Scientist: The target is a thioesterase domain-containing protein from Hyphomicrobiales, with this sequence: MSYEDLIKHTVARRPAAWELLGVGAVAYDPTRDRVVVEWHAEPRHCHSTEGHPKGGIVQGGIVTGWLDAAMATASLLRGEYLITVASLEIKVAFLLPAHPGLYRTYGKVVRQGRSIGFLEAELRDANDVLIATASSTAALRPKSPAVASPA

The starting design is a 65-residue minibinder: GHIYYYEMAKTKKEAEAKAKALKEATGTKVKILEIEDKKGKSLDFAVLVRLTKNNPKNKKLRDLA

Computed backbone of the complex, before any changes:
């Protein structure tokens, strides 16, 4: 499958929730097998917004969503979108608060077999400061007409 | 190797503006991919750049990946 065809599949399968999460550009490096997703954090993503000198603190669920999106996309790209990916477990380490601004998650496949994927991601701010890390275990299944897609 | 970078656009005019900016920033040919769902509804556009080799003009975008 050409990379243009893969990008068409990626865009067609992009969850509408990514717009709510503030998605920006996406980069894919096939030699590193790594996905980068840009995120525009806004006050609507935050708690503790009133009077906050940095505009608020991004909710942990939003940060988790950013990390998950990068990991899931890396898994889907490894499987050429011929698989479904369902998260079984996502562990996030929140190292620093995130505020309104530009962020990037870097997602990769650590190991991916026929039925199980092990995924990792990092969240960094615009200055490349590490904000959070994640690991995930995912169930993988071939796409078929008899199996409903979770998305 | 190559790095694939894309941005989304909701209209053709937005896609063309992004393509011009990316071509200027990278010196690389930019493709606009029109995306429809299986029902032919909800047009999106992906503005795609394929970054190649160690071209100095591409370094900033390559560092994103």
């Amino acid at each position: 499958m050409s990379y243009e065809d893969l990008i068409k599949h990626t865009v067609a399968r992009r969850p509408a929730a990514w717009e709510l999460l503030g998605v920006g550009a996406v980069a894919y490096d096939p030699t590193r097998d790594r996905v980068v997703v840009e995120w525009h954090a806004e006050p609507r993503h935050c708690h503790s917004t009133e009077g906050h000198p940095k505009g608020g603190i991004v909710q942990g669920g939003i940060v988790t969503g950013w990390l998950d999106a990068a990991m899931a996309t890396a898994s889907l790209l490894r499987g050429e979108y011929l698989i479904t990916v369902a998260s079984l477990e996502i562990k996030v380490a929140f190292l620093l608060p995130a505020h309104p601004g530009l962020y990037r998650t870097y997602g990769k496949v650590v190991r991916q077999g026929r039925s199980i994927g092990f995924l990792e991601a990092e969240l960094r701010d615009a200055n490349d400061v590490l904000i959070a890390t994640a690991s995930s275990t995912a169930a993988l299944r071939p796409k078929s007409p008899a199996v409903a897609s979770p998305a | 190797g190559h790095i694939y970078y894309y941005e989304m656009a909701k209209t053709k005019k937005e896609a063309e503006a992004k393509a011009k900016a990316l071509k200027e920033a990278t010196g690389t040919k930019v493709k606009i991919l029109e995306i429809e769902d299986k029902k032919g509804k909800s047009l999106d556009f992906a503005v795609l750049v394929r970054l190649t080799k160690n071209n100095p003009k591409n370094k900033k975008l390559r560092d994103l990946a």

What does the site look like?

Colleague: The target offers a helical surface bearing I7, T10 and V11, beside a strand running from G24 to D29. Charged residues such as E4, R14, E38 and R104 also belong to the site. All the structures and binding changes I describe are computed predictions, not experimental observations.

Scientist: The first candidate has Y6→F, in the binder's first strand. What happens?

Colleague: Predicted binding is much stronger, and this becomes the working design. The start has no reliable pose, whereas F6 nestles against target I7, T10, V11 and V26, with a backbone hydrogen bond to V26. Removing the hydroxyl probably suits this largely nonpolar patch.

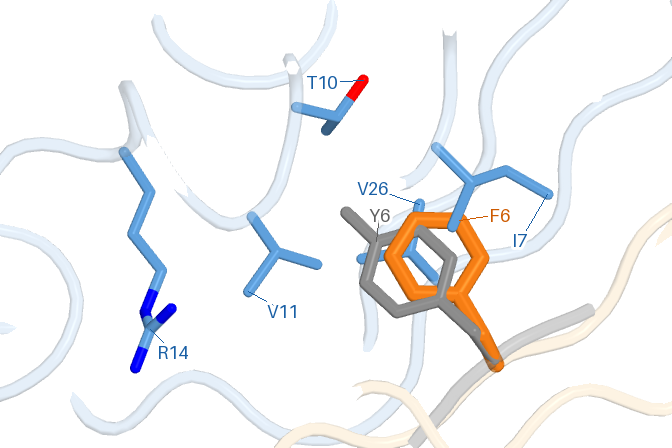
Y6→F, with the old side chain gray, the new one orange, and target I7, T10, V11, R14 and V26 blue. Dashes in these pictures mark polar contacts in a single prediction; the text goes by what most predictions agree on, which may be fewer bonds.

Scientist: What about E7→Q, next door?

Colleague: The predicted effect is strongly positive, so we keep it. Both side chains rest on target A25, but binder Y5 gains a hydrogen bond to target E38. Dropping a negative charge may ease the approach to that acidic residue.

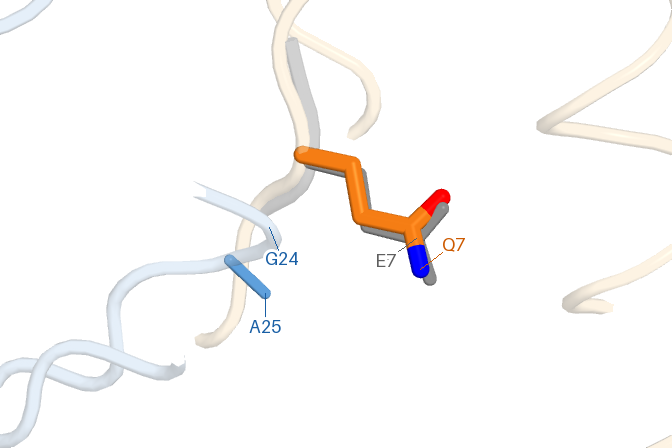
E7→Q beside target G24 and A25.

Scientist: And L64→K, in the second helix?

Colleague: Predicted binding is weaker, and leucine stays. It touches target V36 and Y106, while lysine lies against target R104, where the positive charges probably repel. The bond from binder Y5 to target E38 also disappears.

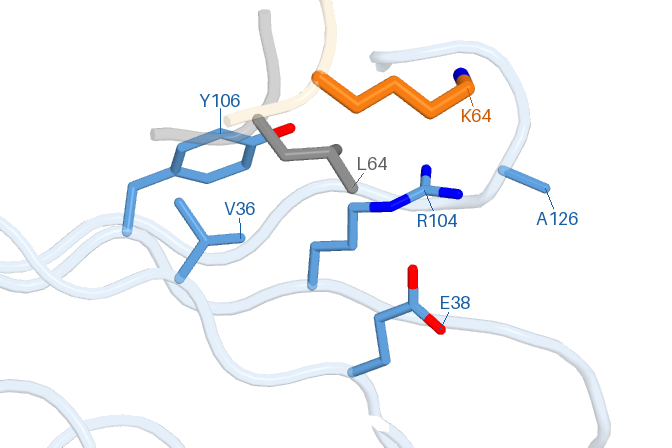
L64→K among target V36, E38, R104 and Y106.

Scientist: Suppose we combine L33→I + D44→L + F45→V, across the second and third strands.

Colleague: That has a large negative predicted effect, so none is kept. In the working design, L33 meets target E4 and K8, binder D44 touches target V11 and forms a salt bridge with R14, and binder F45 grazes V11. The candidate cannot be placed reliably, and no single replacement can be blamed.

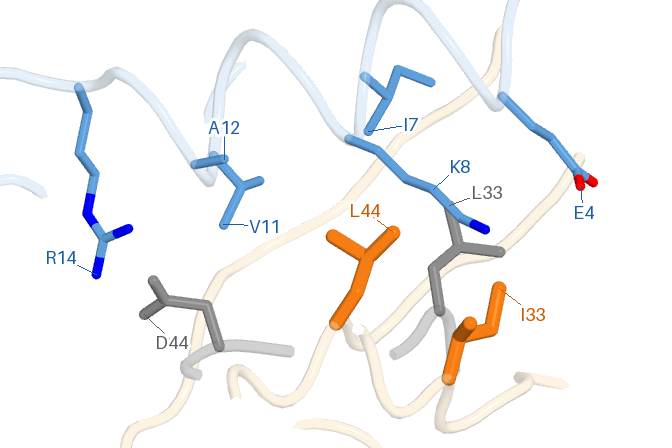
D44→L and L33→I, overlaid on the earlier pose, with target E4, K8, V11 and R14.

Scientist: Back in the first strand, how does M8→D fare?

Colleague: It is predicted to bind much more weakly and is set aside. Methionine lies against target V11 and R14. Aspartate forms a salt bridge with R14, but binder D44 loses its own, and the new charge sits near target E19. Nonpolar contact seems to be traded for little electrostatic gain.

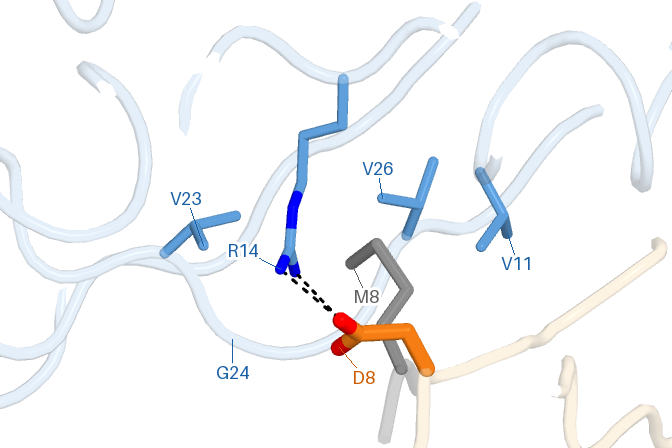
M8→D near target V11, R14 and V26.

Scientist: What does Y5→Q do in that strand?

Colleague: The predicted effect is strongly negative, so tyrosine remains. Its ring rests on target A25 and its hydroxyl bonds to target E38, while the glutamine candidate has no dependable pose. Glutamine can hydrogen-bond too, but may lack the necessary reach and flat surface.

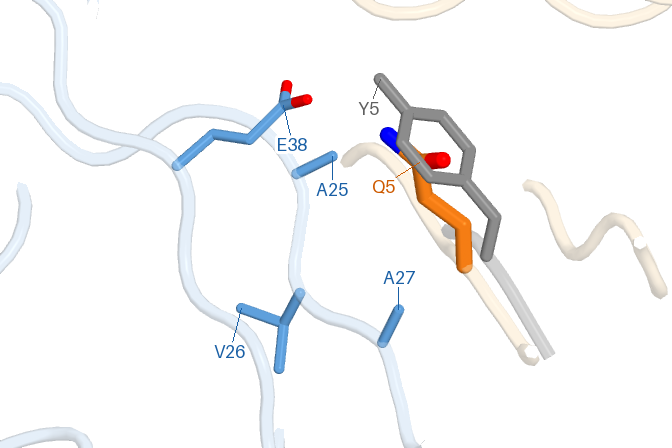
Y5→Q with target A25, A27 and E38.

Scientist: And F6→L?

Colleague: Predicted binding falls sharply, and we retain phenylalanine. Its fit against target I7, T10, V11 and V26 gives way to an uncertain placement. Leucine is also hydrophobic, so size and shape probably matter here.

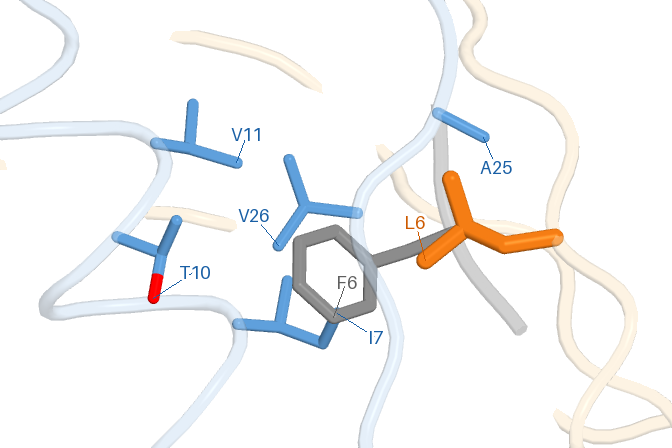
F6→L amid target I7, T10, V11 and V26.

Scientist: What follows from K10→D, a charge reversal in the loop after that strand?

Colleague: Much weaker predicted binding, so lysine stays. K10 sits near the like charge of target R14, which makes an acid look attractive, yet no convincing pose emerges. Repulsion from nearby target E19 is possible, but the contacts don't settle it.

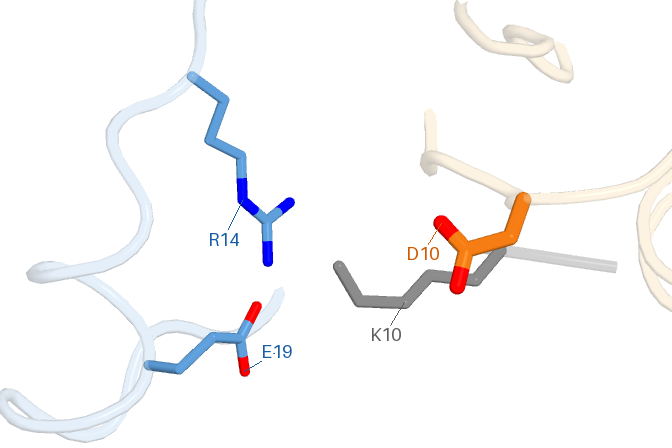
K10→D with target R14 and E19.

Scientist: How about A46→T, in the third strand?

Colleague: The predicted effect is negative, and it is dropped. Alanine only brushes target I7 and V11. Threonine makes fuller contact with V11, but binder D44 loses its contact there, so the branched side chain may crowd this spot.

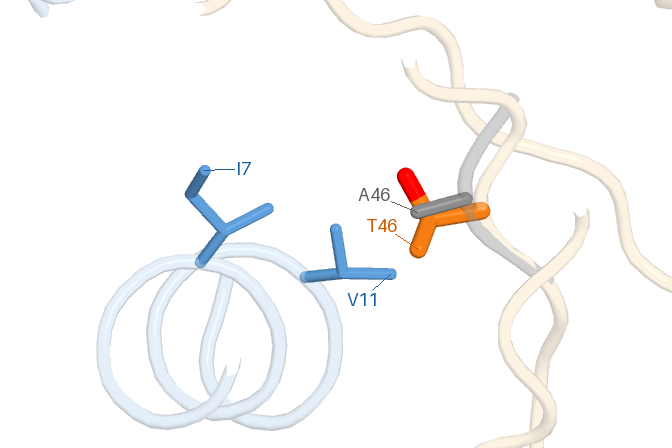
A46→T beside target I7 and V11.

Scientist: What if position 6 takes a larger ring, with F6→W?

Colleague: Predicted binding is essentially unchanged, so the working design keeps F6. Tryptophan holds on to target I7, T10 and V26, including the backbone bond, and exchanges V11 for A27 and Y28. Binder Y5 loses its bond to target E38, and binder L64 leaves target V36. The gains and losses may cancel.

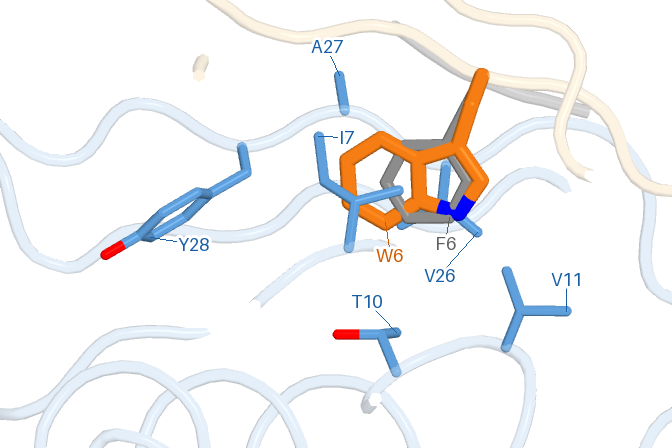
F6→W with target I7, T10, V11, V26, A27 and Y28.

Scientist: And D44→G, in the third strand?

Colleague: The predicted effect is positive, making this the working design. Glycine gives up the salt bridge to target R14 and scarcely reaches V11. However, binder M8 now meets target W18, and binder K57 pairs with target E38, though near the like charge of R104. Removing the side chain may let the binder settle better overall.

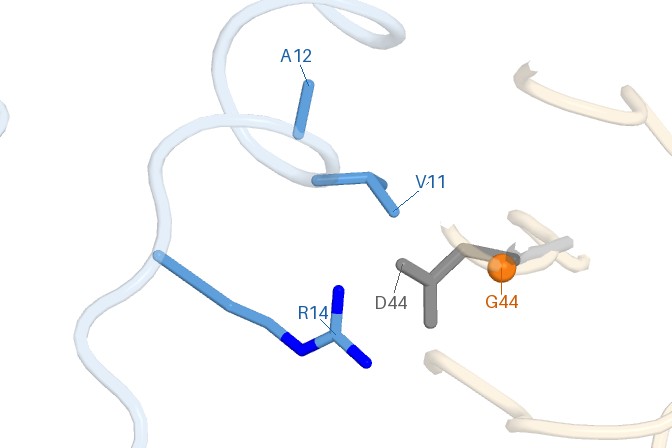
D44→G near target V11, A12 and R14.

Scientist: From there, what about Y4→F + I35→Q + R62→N, in the first strand, second strand and second helix?

Colleague: Together they greatly weaken predicted binding and are discarded. Beforehand, binder Y4 touches target Y3 and P30 and shares a backbone bond with Y28. Binder I35 rests on target K8 and V11, and binder R62 forms salt bridges with target E122 and D128. Afterward there is no trustworthy pose, and the individual effects can't be separated.

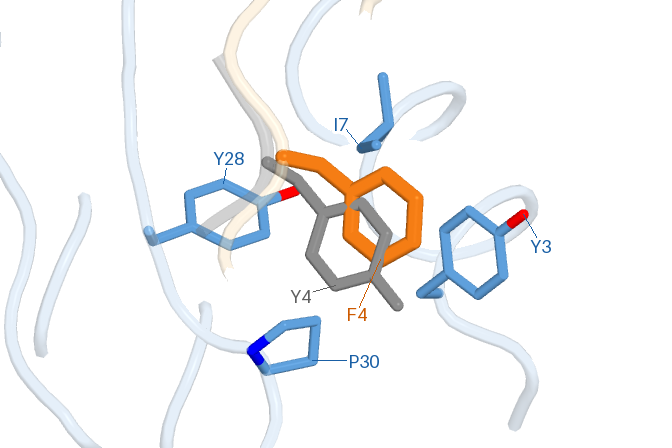
Y4→F, overlaid on the earlier pose, with target Y3, I7, Y28 and P30.

Scientist: How does L64→K behave now that G44 is present?

Colleague: Predicted binding is far weaker, so leucine is retained. In this working design, L64 lies against target A27 and D29, with a backbone hydrogen bond to R32. Lysine finds no lasting partner, the binder shifts, and its Y5 loses target A27 and E38. A flexible, charged side chain seems a poor anchor here.

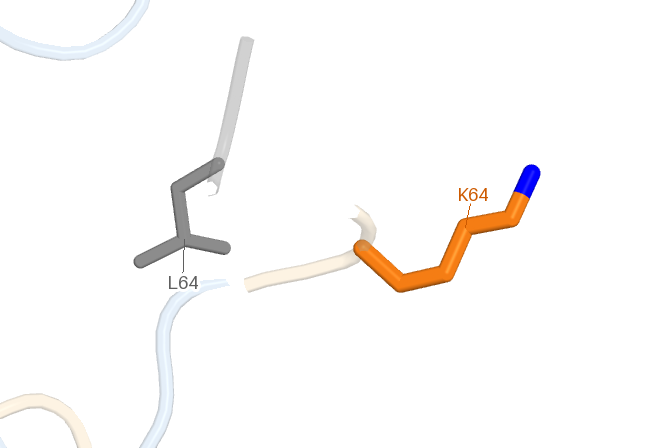
L64→K, with the old binder overlaid on the new pose.

Scientist: What if the first strand gets its original tyrosine back, with F6→Y?

Colleague: Predicted binding is much weaker, so F6 stays. Tyrosine keeps target I7 and V26 and the backbone bond, but trades T10 and Y28, which phenylalanine touches in this working design, for V11. Binder Y5 loses target A27 and E38, and new contacts, including a salt bridge from binder K53 to target D29, don't compensate. The hydroxyl again appears hard to accommodate.

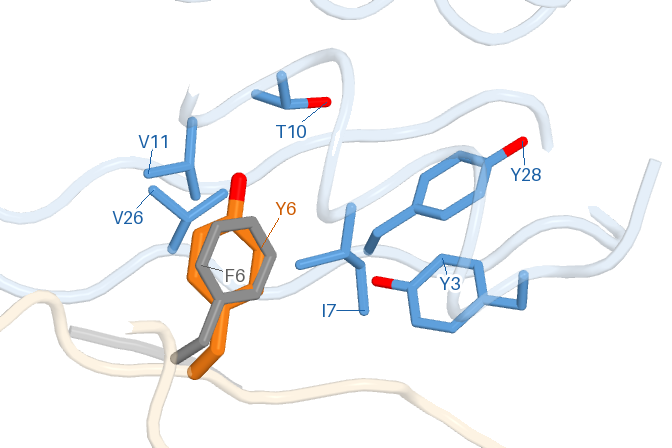
F6→Y among target I7, T10, V11, V26 and Y28.

Scientist: In the second helix, what does R62→W give?

Colleague: A negative predicted effect, and arginine stays. It contacts target Y106 and R124 and, despite the latter's positive charge, pairs with target E122 and D128. Tryptophan makes no consistent contact, and the bridge from binder K57 to target E38 goes too. Those acidic partners probably favor a positive side chain.

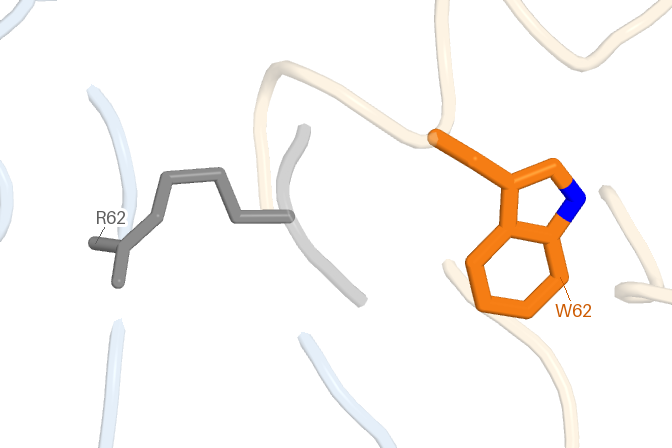
R62→W, with the old binder overlaid on the new pose.

Scientist: Then what does L64→H do, in the same helix?

Colleague: Its predicted effect is strongly negative, and it isn't adopted. The binder moves, and histidine leaves leucine's partners for target Y106, R124 and D128, hydrogen-bonding to D128 and, through the backbone, R34. Despite some gains elsewhere, binder F6 loses target Y28, binder M8 loses target W18, and binder K31 loses its bridge to target E4. The shift apparently costs more than it brings.

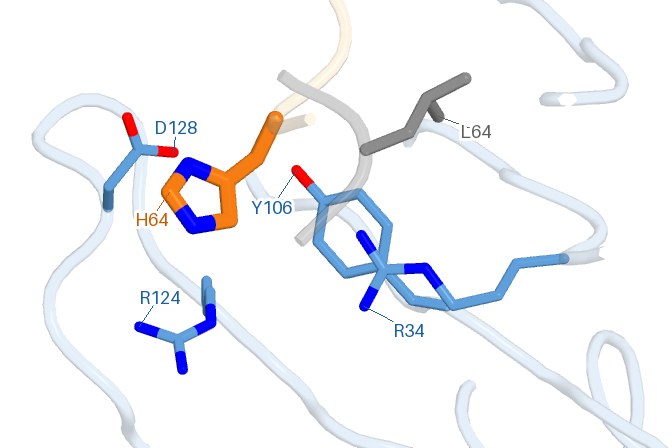
L64→H, with the old binder overlaid on the new pose, near target R34, Y106, R124 and D128.

Scientist: What about three aromatic replacements, F6→Y + R62→F + L64→F?

Colleague: Predicted binding drops steeply, leaving the working design unchanged. On the binder, Y6 again misses target T10 and Y28, F62 touches target A27 in place of the salt bridges, and F64 has no stable partner. F6→Y is damaging alone, so this says little about the other two.

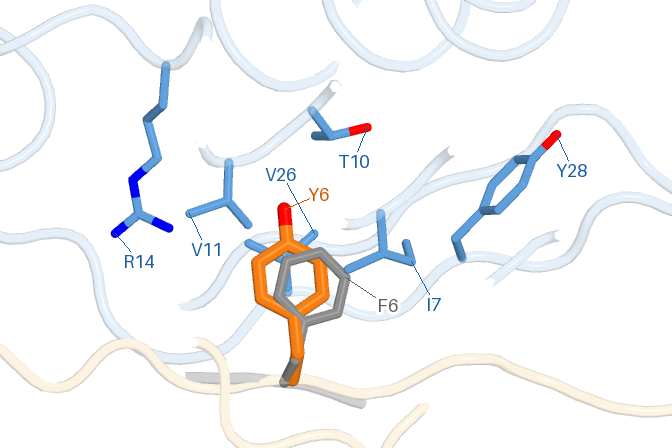
F6→Y in the combined candidate, with target I7, T10, V11, V26 and Y28.

Scientist: And an acid in the second helix, L64→E?

Colleague: Far weaker binding is predicted, so it is rejected. Leucine's contacts with target A27, D29 and R32 give way to an unresolved pose. Glutamate may be repelled by target E38.

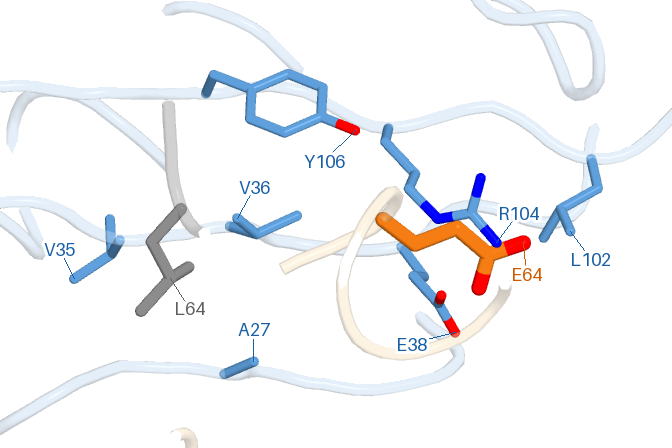
L64→E, overlaid on the earlier pose, with target A27, V36, E38, R104 and Y106.

Scientist: What happens with I35→A + F45→Y + L64→W, in the second strand, third strand and second helix?

Colleague: Predicted binding is stronger, and all three are carried forward. Binder A35 keeps target K8 and V11 and adds A12, while binder Y45, like phenylalanine, only skims V11. Binder W64 gives up target D29 and R32 to spread across A25, A27, V36, E38 and R104, with a hydrogen bond to E38 and backbone bonds to R104 and Y106. Binder Y5 loses target A27 and E38, so tryptophan, with its broad ring and hydrogen-bond donor, may take over that role. Still, no candidate isolates its contribution.

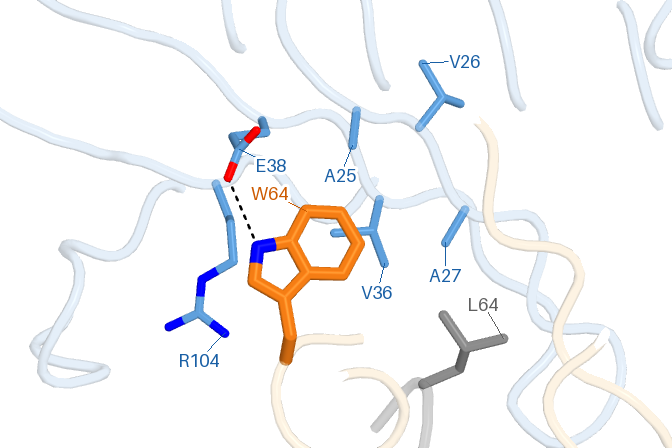
L64→W, with the old binder overlaid on the new pose, among target A25, A27, V36, E38 and R104.

Scientist: Which design ranks highest overall?

Colleague: The one carrying Y6→F + E7→Q + I35→A + D44→G + F45→Y + L64→W. It has a confidently modelled interface and much stronger predicted binding than the start. Its sequence is: GHIYYFQMAKTKKEAEAKAKALKEATGTKVKILEAEDKKGKSLGYAVLVRLTKNNPKNKKLRDWA

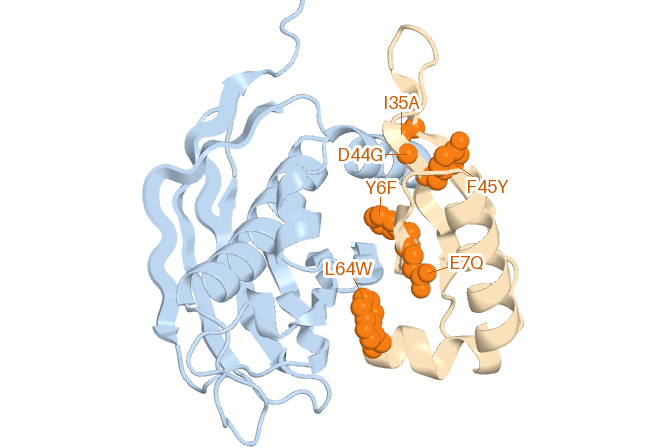
The whole final complex, with the target pale blue, the binder pale orange, and side chains that differ from the start as orange spheres.

Scientist: So what does this target want from a binder?

Colleague: The predictions favor a first strand that pairs with target V26 and Y28 through the backbones of binder positions 6 and 4. Position 6 does best with phenylalanine or tryptophan. Around it, they favor tyrosine at 5, neutral glutamine at 7, and methionine at 8 against target V11, R14 and W18.

Binder L33, A35 and L48 cover the target's helical surface, and small residues are preferred at 44 and 46. In the second helix, arginine outranks tryptophan at 62, while 64 favors leucine or, alongside A35 and Y45, tryptophan.

The predictions argue against tyrosine or leucine at 6, acids at 7, 8 and 10, and lysine, glutamate or histidine at 64. A salt bridge alone is a poor guide, since predicted binding can weaken when a residue gains one and strengthen when a residue gives one up.